# Shaping a minibinder against a folate pathway enzyme

The surface this binder covers combines the edge of a strand, neighbouring helices and a short proline-bearing loop, with lysines bordering its hydrophobic side chains. It belongs to 2-amino-4-hydroxy-6-hydroxymethyldihydropteridine pyrophosphokinase from Alphaproteobacteria. All structures and outcomes here are computed predictions, plausible but unverified by experiment.

Target sequence: MYLNKTYIAVGSNIGDWKINFNQALKHLSKYGIITKLSSTYVSYPYGFKNQKNFFNSVIEFQTNETPYNLLQKIELIEKIMMKNKTIKNGPRRIDLDIIFYNKLNLSEKKLKIPHSQAHLRDFVLMPLIEINPHFIHPVKKRSLINLYKDLDKKYVFKVIKRQIGSLANY

Starting binder: MKKLSKEEARKVFEEVFEEFKEIFQERGFISAEGIEKAYEEVMEFLDESEEKGFEGLEDYLRPKVLKAMIKYSN

Predicted starting complex, target first:
């Protein structure tokens, strides 16, 4: 039985997103259980000559890890997936971000929960709404739906229905 | 590129719409009137873009349906 309910953003814009997401989720499952997984939201490239689309999902993840221990585990997973002994300072294949941890309001130099930018990103809000439309942002005190309605810029143009296998695979 | 008939494109739309209707209606976020408005908005878009029926259309319709559902939710 896991004590803490968290929401983690999963993102990738290099390599095969389906493989990258599956690998990240398998690593995360060592520290808890993935209880919900959104569809994959595809966004236009942001502001650069990089022509690769960005792929995002959100999971509901239950864990006994503390906020800092969870952050440390996430950083380890990102390092494992980004680093190859033959590729120095290679680009990131996966980004993992803690969005919410229970109803916690934590504002420290190295860790900010809720995530400071999540309420400004359609590619985070849309998957969150998909898996928990009733969630109220614990700091903003507003629904995800109302936060989405406030967005100025929208980047998502395609949504791929969840095609990662059963949650039991993690 | 594989094109879809009007009937096929409408079937795709109906399947996508039902997918999100279940999410929003099950949780009580959207009224029957809101669902009808969301349906009409996306159906009007689909009708105006008939020449864009193609394999994979569902992935492009999903964000439009979700946006419409959010727009007409309270």
């Amino acid at each position: 039985m896991y004590l803490n309910k968290t929401y983690i953003a999963v993102g990738s814009n290099i390599g095969d997103w389906k493989i990258n997401f599956n690998q990240a989720l398998k690593h995360l499952s060592k520290y808890g259980i993935i209880t919900k997984l959104s569809s994959t939201y595809v966004s236009y490239p942001y502001g650069f000559k990089n022509q690769k689309n960005f792929f995002n999902s959100v999971i509901e993840f239950q864990t006994n890890e503390t906020p800092y221990n969870l952050l440390q585990k996430i950083e380890l997973i990102e390092k494992i997936m980004m680093k190859n002994k033959t590729i120095k300072n290679g680009p990131r294949r996966i980004d993992l971000d803690i969005i919410f941890y229970n109803k916690l309001n934590l504002s420290e130099k190295k860790l900010k929960i809720p995530h400071s930018q999540a309420h400004l990103r359609d590619f985070v809000l849309m998957p969150l709404i998909e898996i928990n439309p009733h969630f109220i942002h614990p700091v903003k005190k507003r629904s995800l739906i109302n936060l989405y309605k406030d967005l100025d810029k929208k980047y998502v143009f395609k949504v791929i229905k969840r095609q990662i296998g059963s949650l039991a695979n993690y | 590129m594989k094109k879809l008939s009007k009937e096929e494109a409408r079937k795709v739309f109906e399947e996508v719409f039902e997918e999100f209707k279940e999410i929003f209606q099950e949780r009580g976020f959207i009224s029957a009137e809101g669902i009808e408005k969301a349906y009409e908005e996306v159906m009007e878009f689909l009708d105006e873009s008939e020449e864009k029926g193609f394999e994979g259309l569902e992935d492009y319709l999903r964000p439009k349906v979700l946006k419409a559902m959010i727009k007409y939710s309270n």

The binder has 74 residues, so higher numbers always belong to the target, and lower ones belong to the binder unless stated otherwise. Its third helix lies along the target strand from Phe157 to Ile160 and continues past Met126 and Tyr148, while Arg27 and Phe29 cover the target loop at Pro133 and His134. Each variant is built on and compared with the parent, the best design so far.

## The strand edge

Does F29V+D59Y+R62D improve binding, or is it a liability? It is predicted to be a serious liability. Tyr59 keeps the backbone hydrogen bond to Val159 but stops packing against Val159 and Ile160. Asp62, much shorter than arginine, loses a hydrogen bond to the Val159 backbone and the contact with Lys161, while Val29 falls short of Ile145. The thinner coverage of the strand probably contributes.

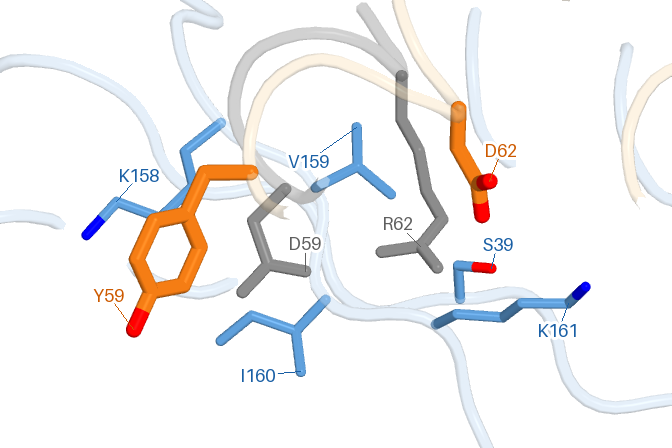
D59Y and R62D beside target Lys158 to Lys161, with old side chains gray, new ones orange and target residues blue. These views use one predicted model apiece and draw its polar contacts as dashes; the text goes by what most predictions agree on, which may be fewer bonds.

Does F29V+G56E+D59Q weaken or strengthen the association with the target? It strengthens it in the model, and this variant becomes the parent. Val29 now keeps all of phenylalanine's partners, Gln59 keeps aspartate's, and Glu56 only grazes Lys158. Ile23 gains contact with Pro133, although Arg62 loses its hydrogen bond to Val159. These mixed changes do not clearly explain the gain.

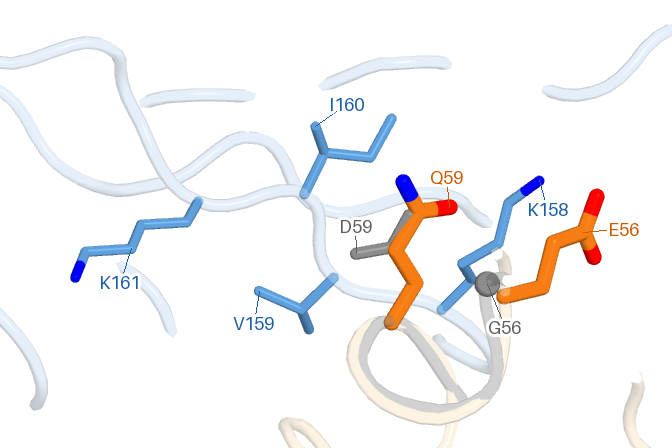
D59Q and G56E beside target Lys158, Val159, Ile160 and Lys161.

What does E19D+E58Q+P63M do to affinity for the target? It leaves predicted affinity about where it was, so the parent stays. Asp19 preserves the salt bridge to Lys161, and position 58 remains marginal. Met63 reaches Phe157, which the parent's proline does not, but Tyr60 slips off Lys158, perhaps offsetting that gain.

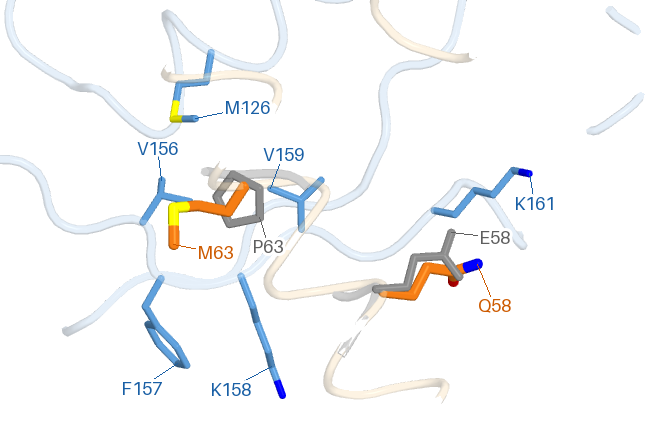
P63M and E58Q with target Met126, Val156 to Val159, and Lys161.

Is E58S+P63I+S73F a better binder, a worse one, or equivalent? A far worse one, by prediction. The model finds no reliable placement for it, so there are no new contacts to inspect. In the parent, Pro63 rests on the strand and Ser73 sits against Ile145. Bulkier residues might fit poorly there, but the cause is unresolved.

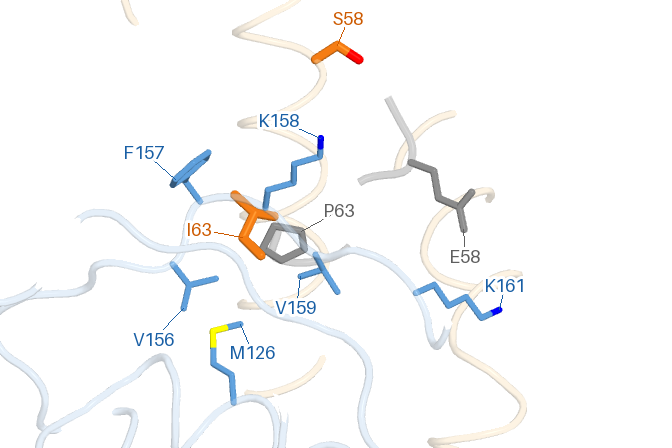
P63I and E58S near target Met126, Phe157, Val159 and Lys161.

## Between the strand and the target helices

Would K52M+F54E+P63F be worth keeping for binding purposes? Yes, predicted binding improves, and it becomes the parent. Where proline touched Lys158 and Val159, Phe63 also covers Met126, Val156 and Phe157. Nearby, Lys71 gains a backbone hydrogen bond to Lys149, while Lys67 eases off Met126 and Ile70 off Lys149.

Positions 52 and 54 make no lasting target contact before or after. The likeliest explanation is therefore the broad aromatic ring, which can bury hydrophobic surface on strand and helix together, although no variant tests it alone.

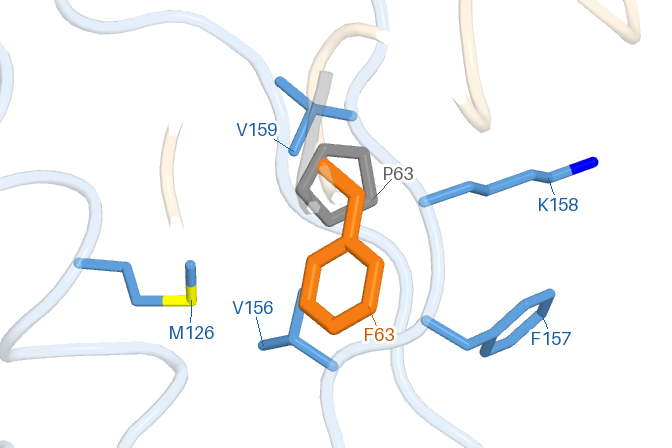
P63F with target Met126 and Val156 to Val159.

Does V29N+R62N+I70R show enhanced affinity over this parent? No, predicted affinity is greatly diminished, and no dependable bound arrangement emerges. The parent's Ile70 nestles among Met126, Ile129 and Tyr148, where a charge would probably be costly to bury. The asparagines also replace residues that contact the loop and the strand, so the blame may be shared.

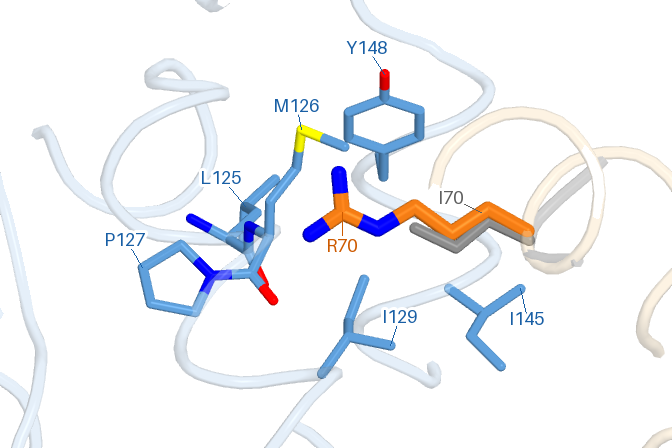
I70R, laid onto the parent's pose, among target Met126, Ile129, Ile145 and Tyr148.

Is Q59D+F63P+K67E an improvement or a liability? A liability, the model predicts. Pro63 gives up Met126, Val156 and Phe157, and Asp59 lacks the hydrogen bond that Gln59 makes to Lys158 in this parent. Glu67 gains a hydrogen bond to Tyr148 and a salt bridge to Lys154, but these polar links, which compete with water, apparently cannot repay the losses.

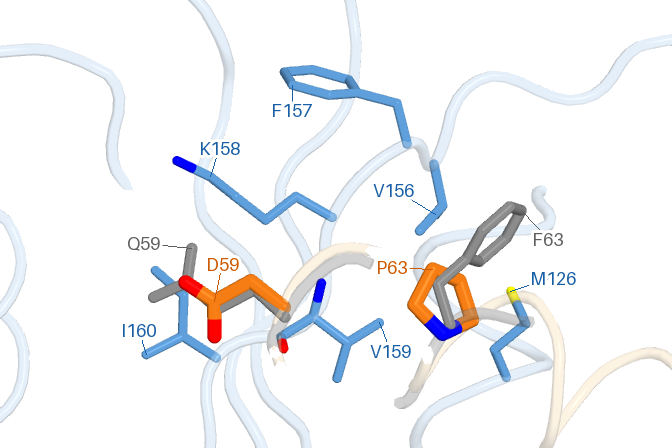
F63P and Q59D with target Met126 and Val156 to Ile160.

Does F20D+F24Y+R62Q weaken or strengthen the association? It sharply weakens the modelled association. Gln62 only brushes Val159 and Lys161, against which arginine lay, and Tyr24 loses phenylalanine's contact with Ile129. Asp20 forms a salt bridge with Lys161, but trading an aromatic residue for a charge may also unsettle the binder's own packing.

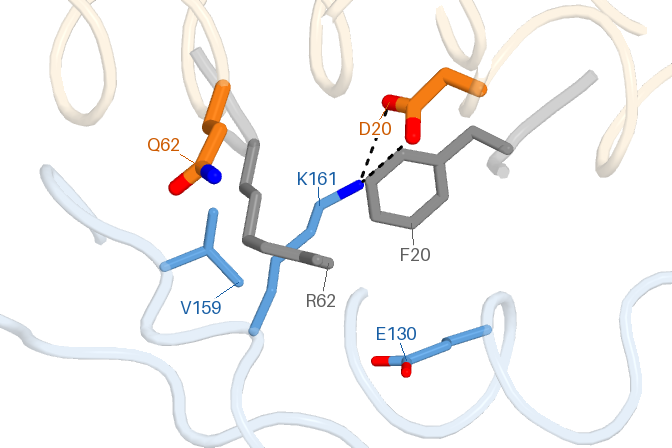
R62Q and F20D near target Glu130, Val159 and Lys161.

What happens to affinity with Y60W+R62Y+F63M? It is predicted to fall steeply. Met63 holds the strand but misses Met126, and Trp60 loses tyrosine's contact with Lys158. Tyr62 keeps arginine's packing partners, while farther away Arg27 leaves Pro133 and Val29 leaves Ile145. These scattered losses only partly explain so large a drop.

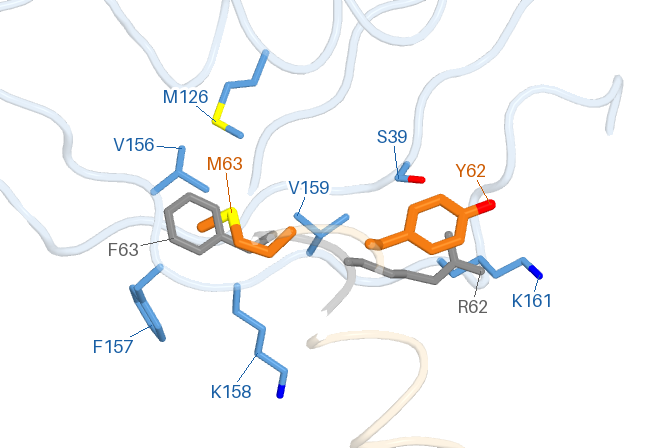
F63M and R62Y with target Ser39, Met126, Val156 to Val159, and Lys161.

How does R62H+L66W+N74F rate: better, worse or equivalent? It is computed to be a much worse binder, with no trustworthy docked position. The parent's Leu66 fits against target Tyr41 and Met126, where tryptophan may be too large. Arg62 is replaced as well, however, so crowding is only one possibility.

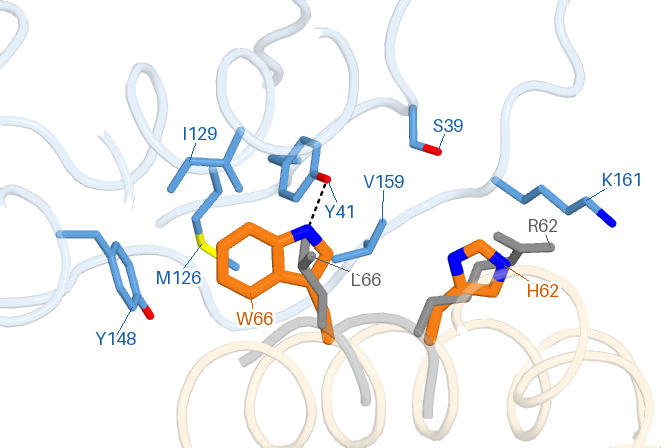
L66W and R62H near target Tyr41, Met126, Val159 and Lys161.

## The proline loop and the flanks of the strand

If R27Q+Q59D+F63P were adopted, would binding benefit? No, it is expected to decline. Gln27 still covers Pro133 and His134 and removes a positive charge from beside target Lys36. Yet Pro63 again shrinks the hydrophobic contact, and Asp59 loses both the Lys158 hydrogen bond and its packing on Val159. This pair has now fared worse with two different companions, which points to the pair itself.

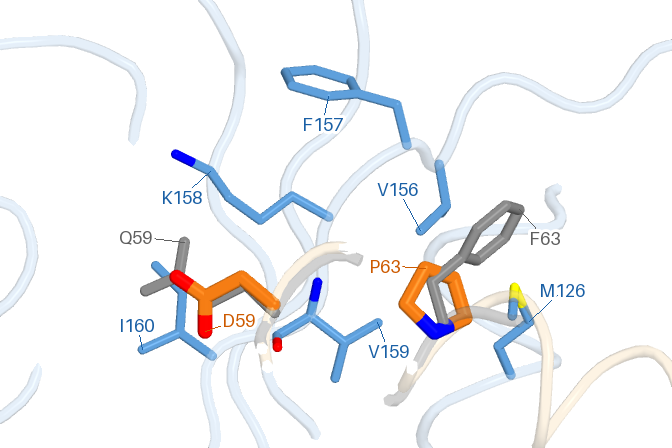
F63P and Q59D beside target Met126, Phe157, Lys158, Val159 and Ile160.

Does F24L+Y60K+N74D show higher affinity than the parent? No, predicted affinity is comparable, and the parent is retained. Leu24 trades Ile129 for Pro133, Lys60 merely skims Lys158, and the terminal residue remains peripheral. The aromatic rings at 24 and 60 seem dispensable in this combination.

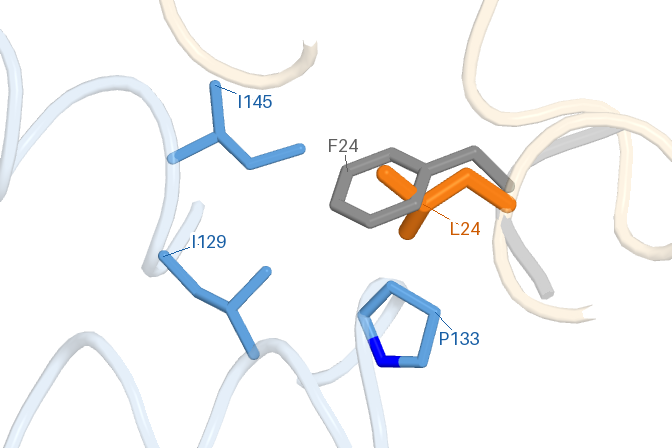
F24L with target Ile129, Pro133 and Ile145.

Does R27K+Q59I+R62K help binding or harm it? It harms predicted binding badly. Ile59 scarcely meets the strand, and both the Lys158 hydrogen bond and the backbone bond to Val159 disappear. Lys62 leaves Val159 and Lys161 for a glancing contact with target Ser39, while Lys27 loses Pro133. Conserving a charge, as arginine to lysine does, need not conserve the contacts.

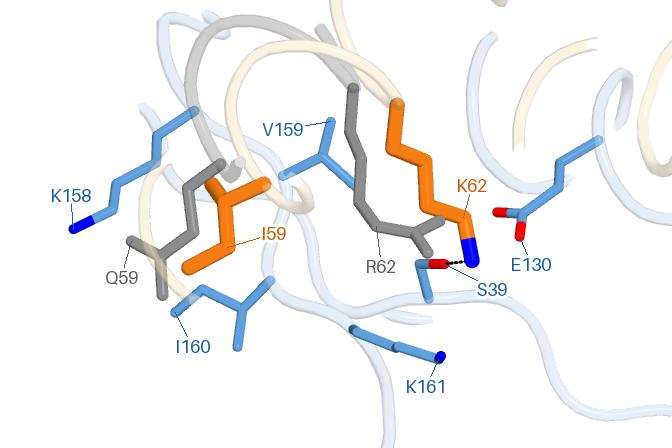
Q59I and R62K with target Ser39, Glu130 and Lys158 to Lys161.

Is the association stronger or weaker with E58S+Y60D+K67P? Far weaker, according to the model. Ser58 and Asp60 make no sustained target contact, so Tyr60's packing on Lys158 is gone. Pro67 does rest on Met126, but proline cannot donate a helical hydrogen bond and may distort the helix here. Contacts from Arg27 to Pro133 and Val29 to Ile145 also vanish, suggesting a wider shift.

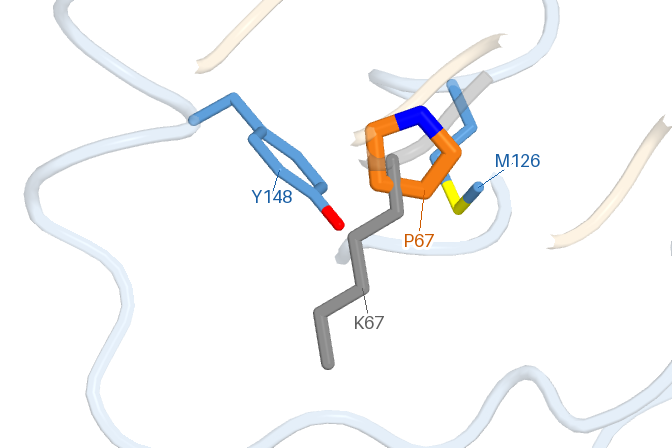
K67P beside target Met126 and Tyr148.

What does R27A+E50L+Y60F do to affinity? It leaves computed affinity essentially alone, and the substitutions are not carried forward. Ala27 keeps Pro133 and loses His134, but also sheds the like charge near target Lys36, possibly an even trade. Position 50 stays off the interface, and Phe60 lightly touches Phe157 and Lys158.

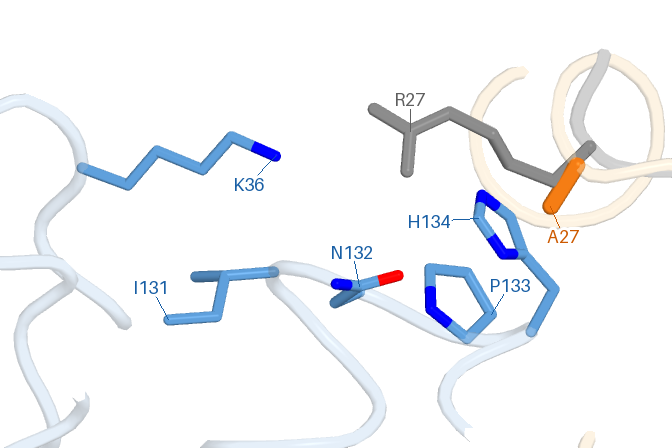
R27A with target Lys36 and Ile131 to His134.

## The patch around Met126 and Phe157

Does R27A+F63I+S73I make a better, worse or equivalent binder? A worse one, in the prediction. Ile63 keeps most of the ring's partners but loses Lys158, as does Tyr60, while Ile73 preserves serine's contacts. Since R27A was tolerated in the previous variant, suspicion falls on the isoleucines, with the lost packing pointing toward position 63.

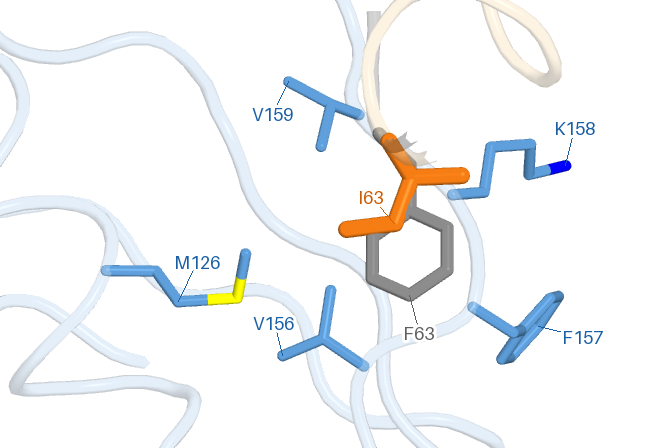
F63I among target Met126 and Val156 to Val159.

Would V29K+Q59D+F63L be worth adopting? No, modelled binding declines severely. Leu63 misses Val156 and Lys158, Asp59 drops the hydrogen bond to Lys158, and Lys29 loses Pro133 while bringing a charge next to hydrophobic Ile145. Arg62 finds new polar partners in target Ser39 and Glu130, apparently too little to compensate.

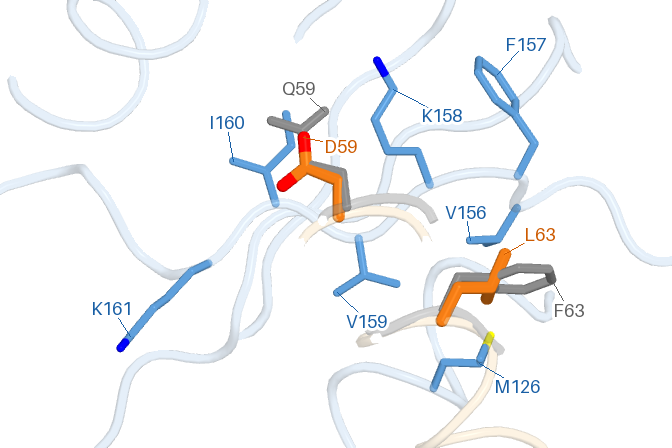
F63L and Q59D with target Met126 and Val156 to Lys161.

Does I23L+Q59V+F63Q show enhanced affinity over the parent? No, its expected affinity is much diminished. Val59 retains only packing on Lys158 and loses both hydrogen bonds. Polar Gln63 touches just Phe157 and Val159, and Leu23 moves from Pro133 to Glu130. Like isoleucine, valine branches close to the backbone, which may hinder the approach of position 59 to the strand.

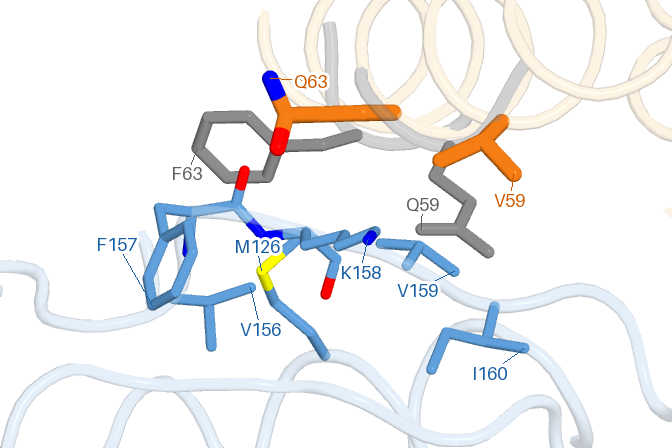
F63Q and Q59V beside target Met126 and Val156 to Ile160.

## The whole interface

The best design combines F29V+G56E+D59Q with K52M+F54E+P63F and is predicted to bind far better than the starting binder.

Final sequence: MKKLSKEEARKVFEEVFEEFKEIFQERGVISAEGIEKAYEEVMEFLDESEEMGEEELEQYLRFKVLKAMIKYSN

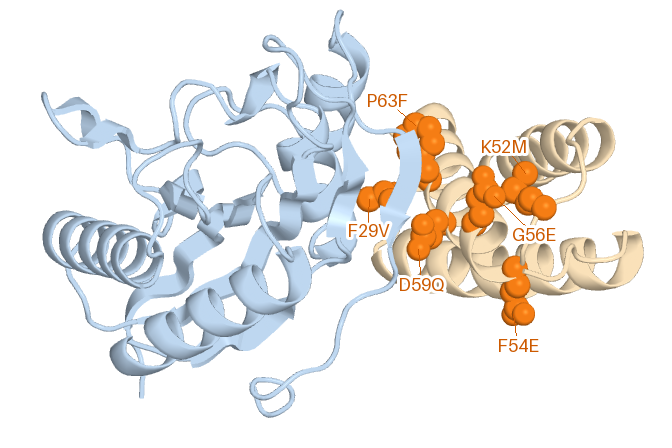
The final complex, with the target pale blue, the binder pale orange and side chains that differ from the start as orange spheres.

What, then, does this target want? The predictions favor a helix that holds the strand edge while covering the hydrophobic patch beside it. At 59 they favor glutamine, which hydrogen bonds to Lys158 while its backbone bonds to Val159. At 62 they favor arginine lying along Val159 and Lys161, despite the like charge, since every variant replacing it fares far worse. At 63 they favor phenylalanine, the only residue tried that spans Met126 and all of Val156 to Val159. Substitutions always came in groups, so each preference is an inference.

Around this centre, the favored design has aliphatic Leu66 and Ile70 against Met126 and its neighbours, compact Val29 by Pro133 and Ile145, and backbone hydrogen bonds from Lys71 and Ser73 to Lys149. Positions 24, 27 and 60 appear more forgiving. The predictions argue against valine, isoleucine or tyrosine at 59 and smaller or polar residues at 63. More tentatively, they disfavor polar or charged residues at 29 and 70, great bulk at 66 or 73, and proline at 67. They also discourage giving up close packing on the strand in exchange for a new salt bridge.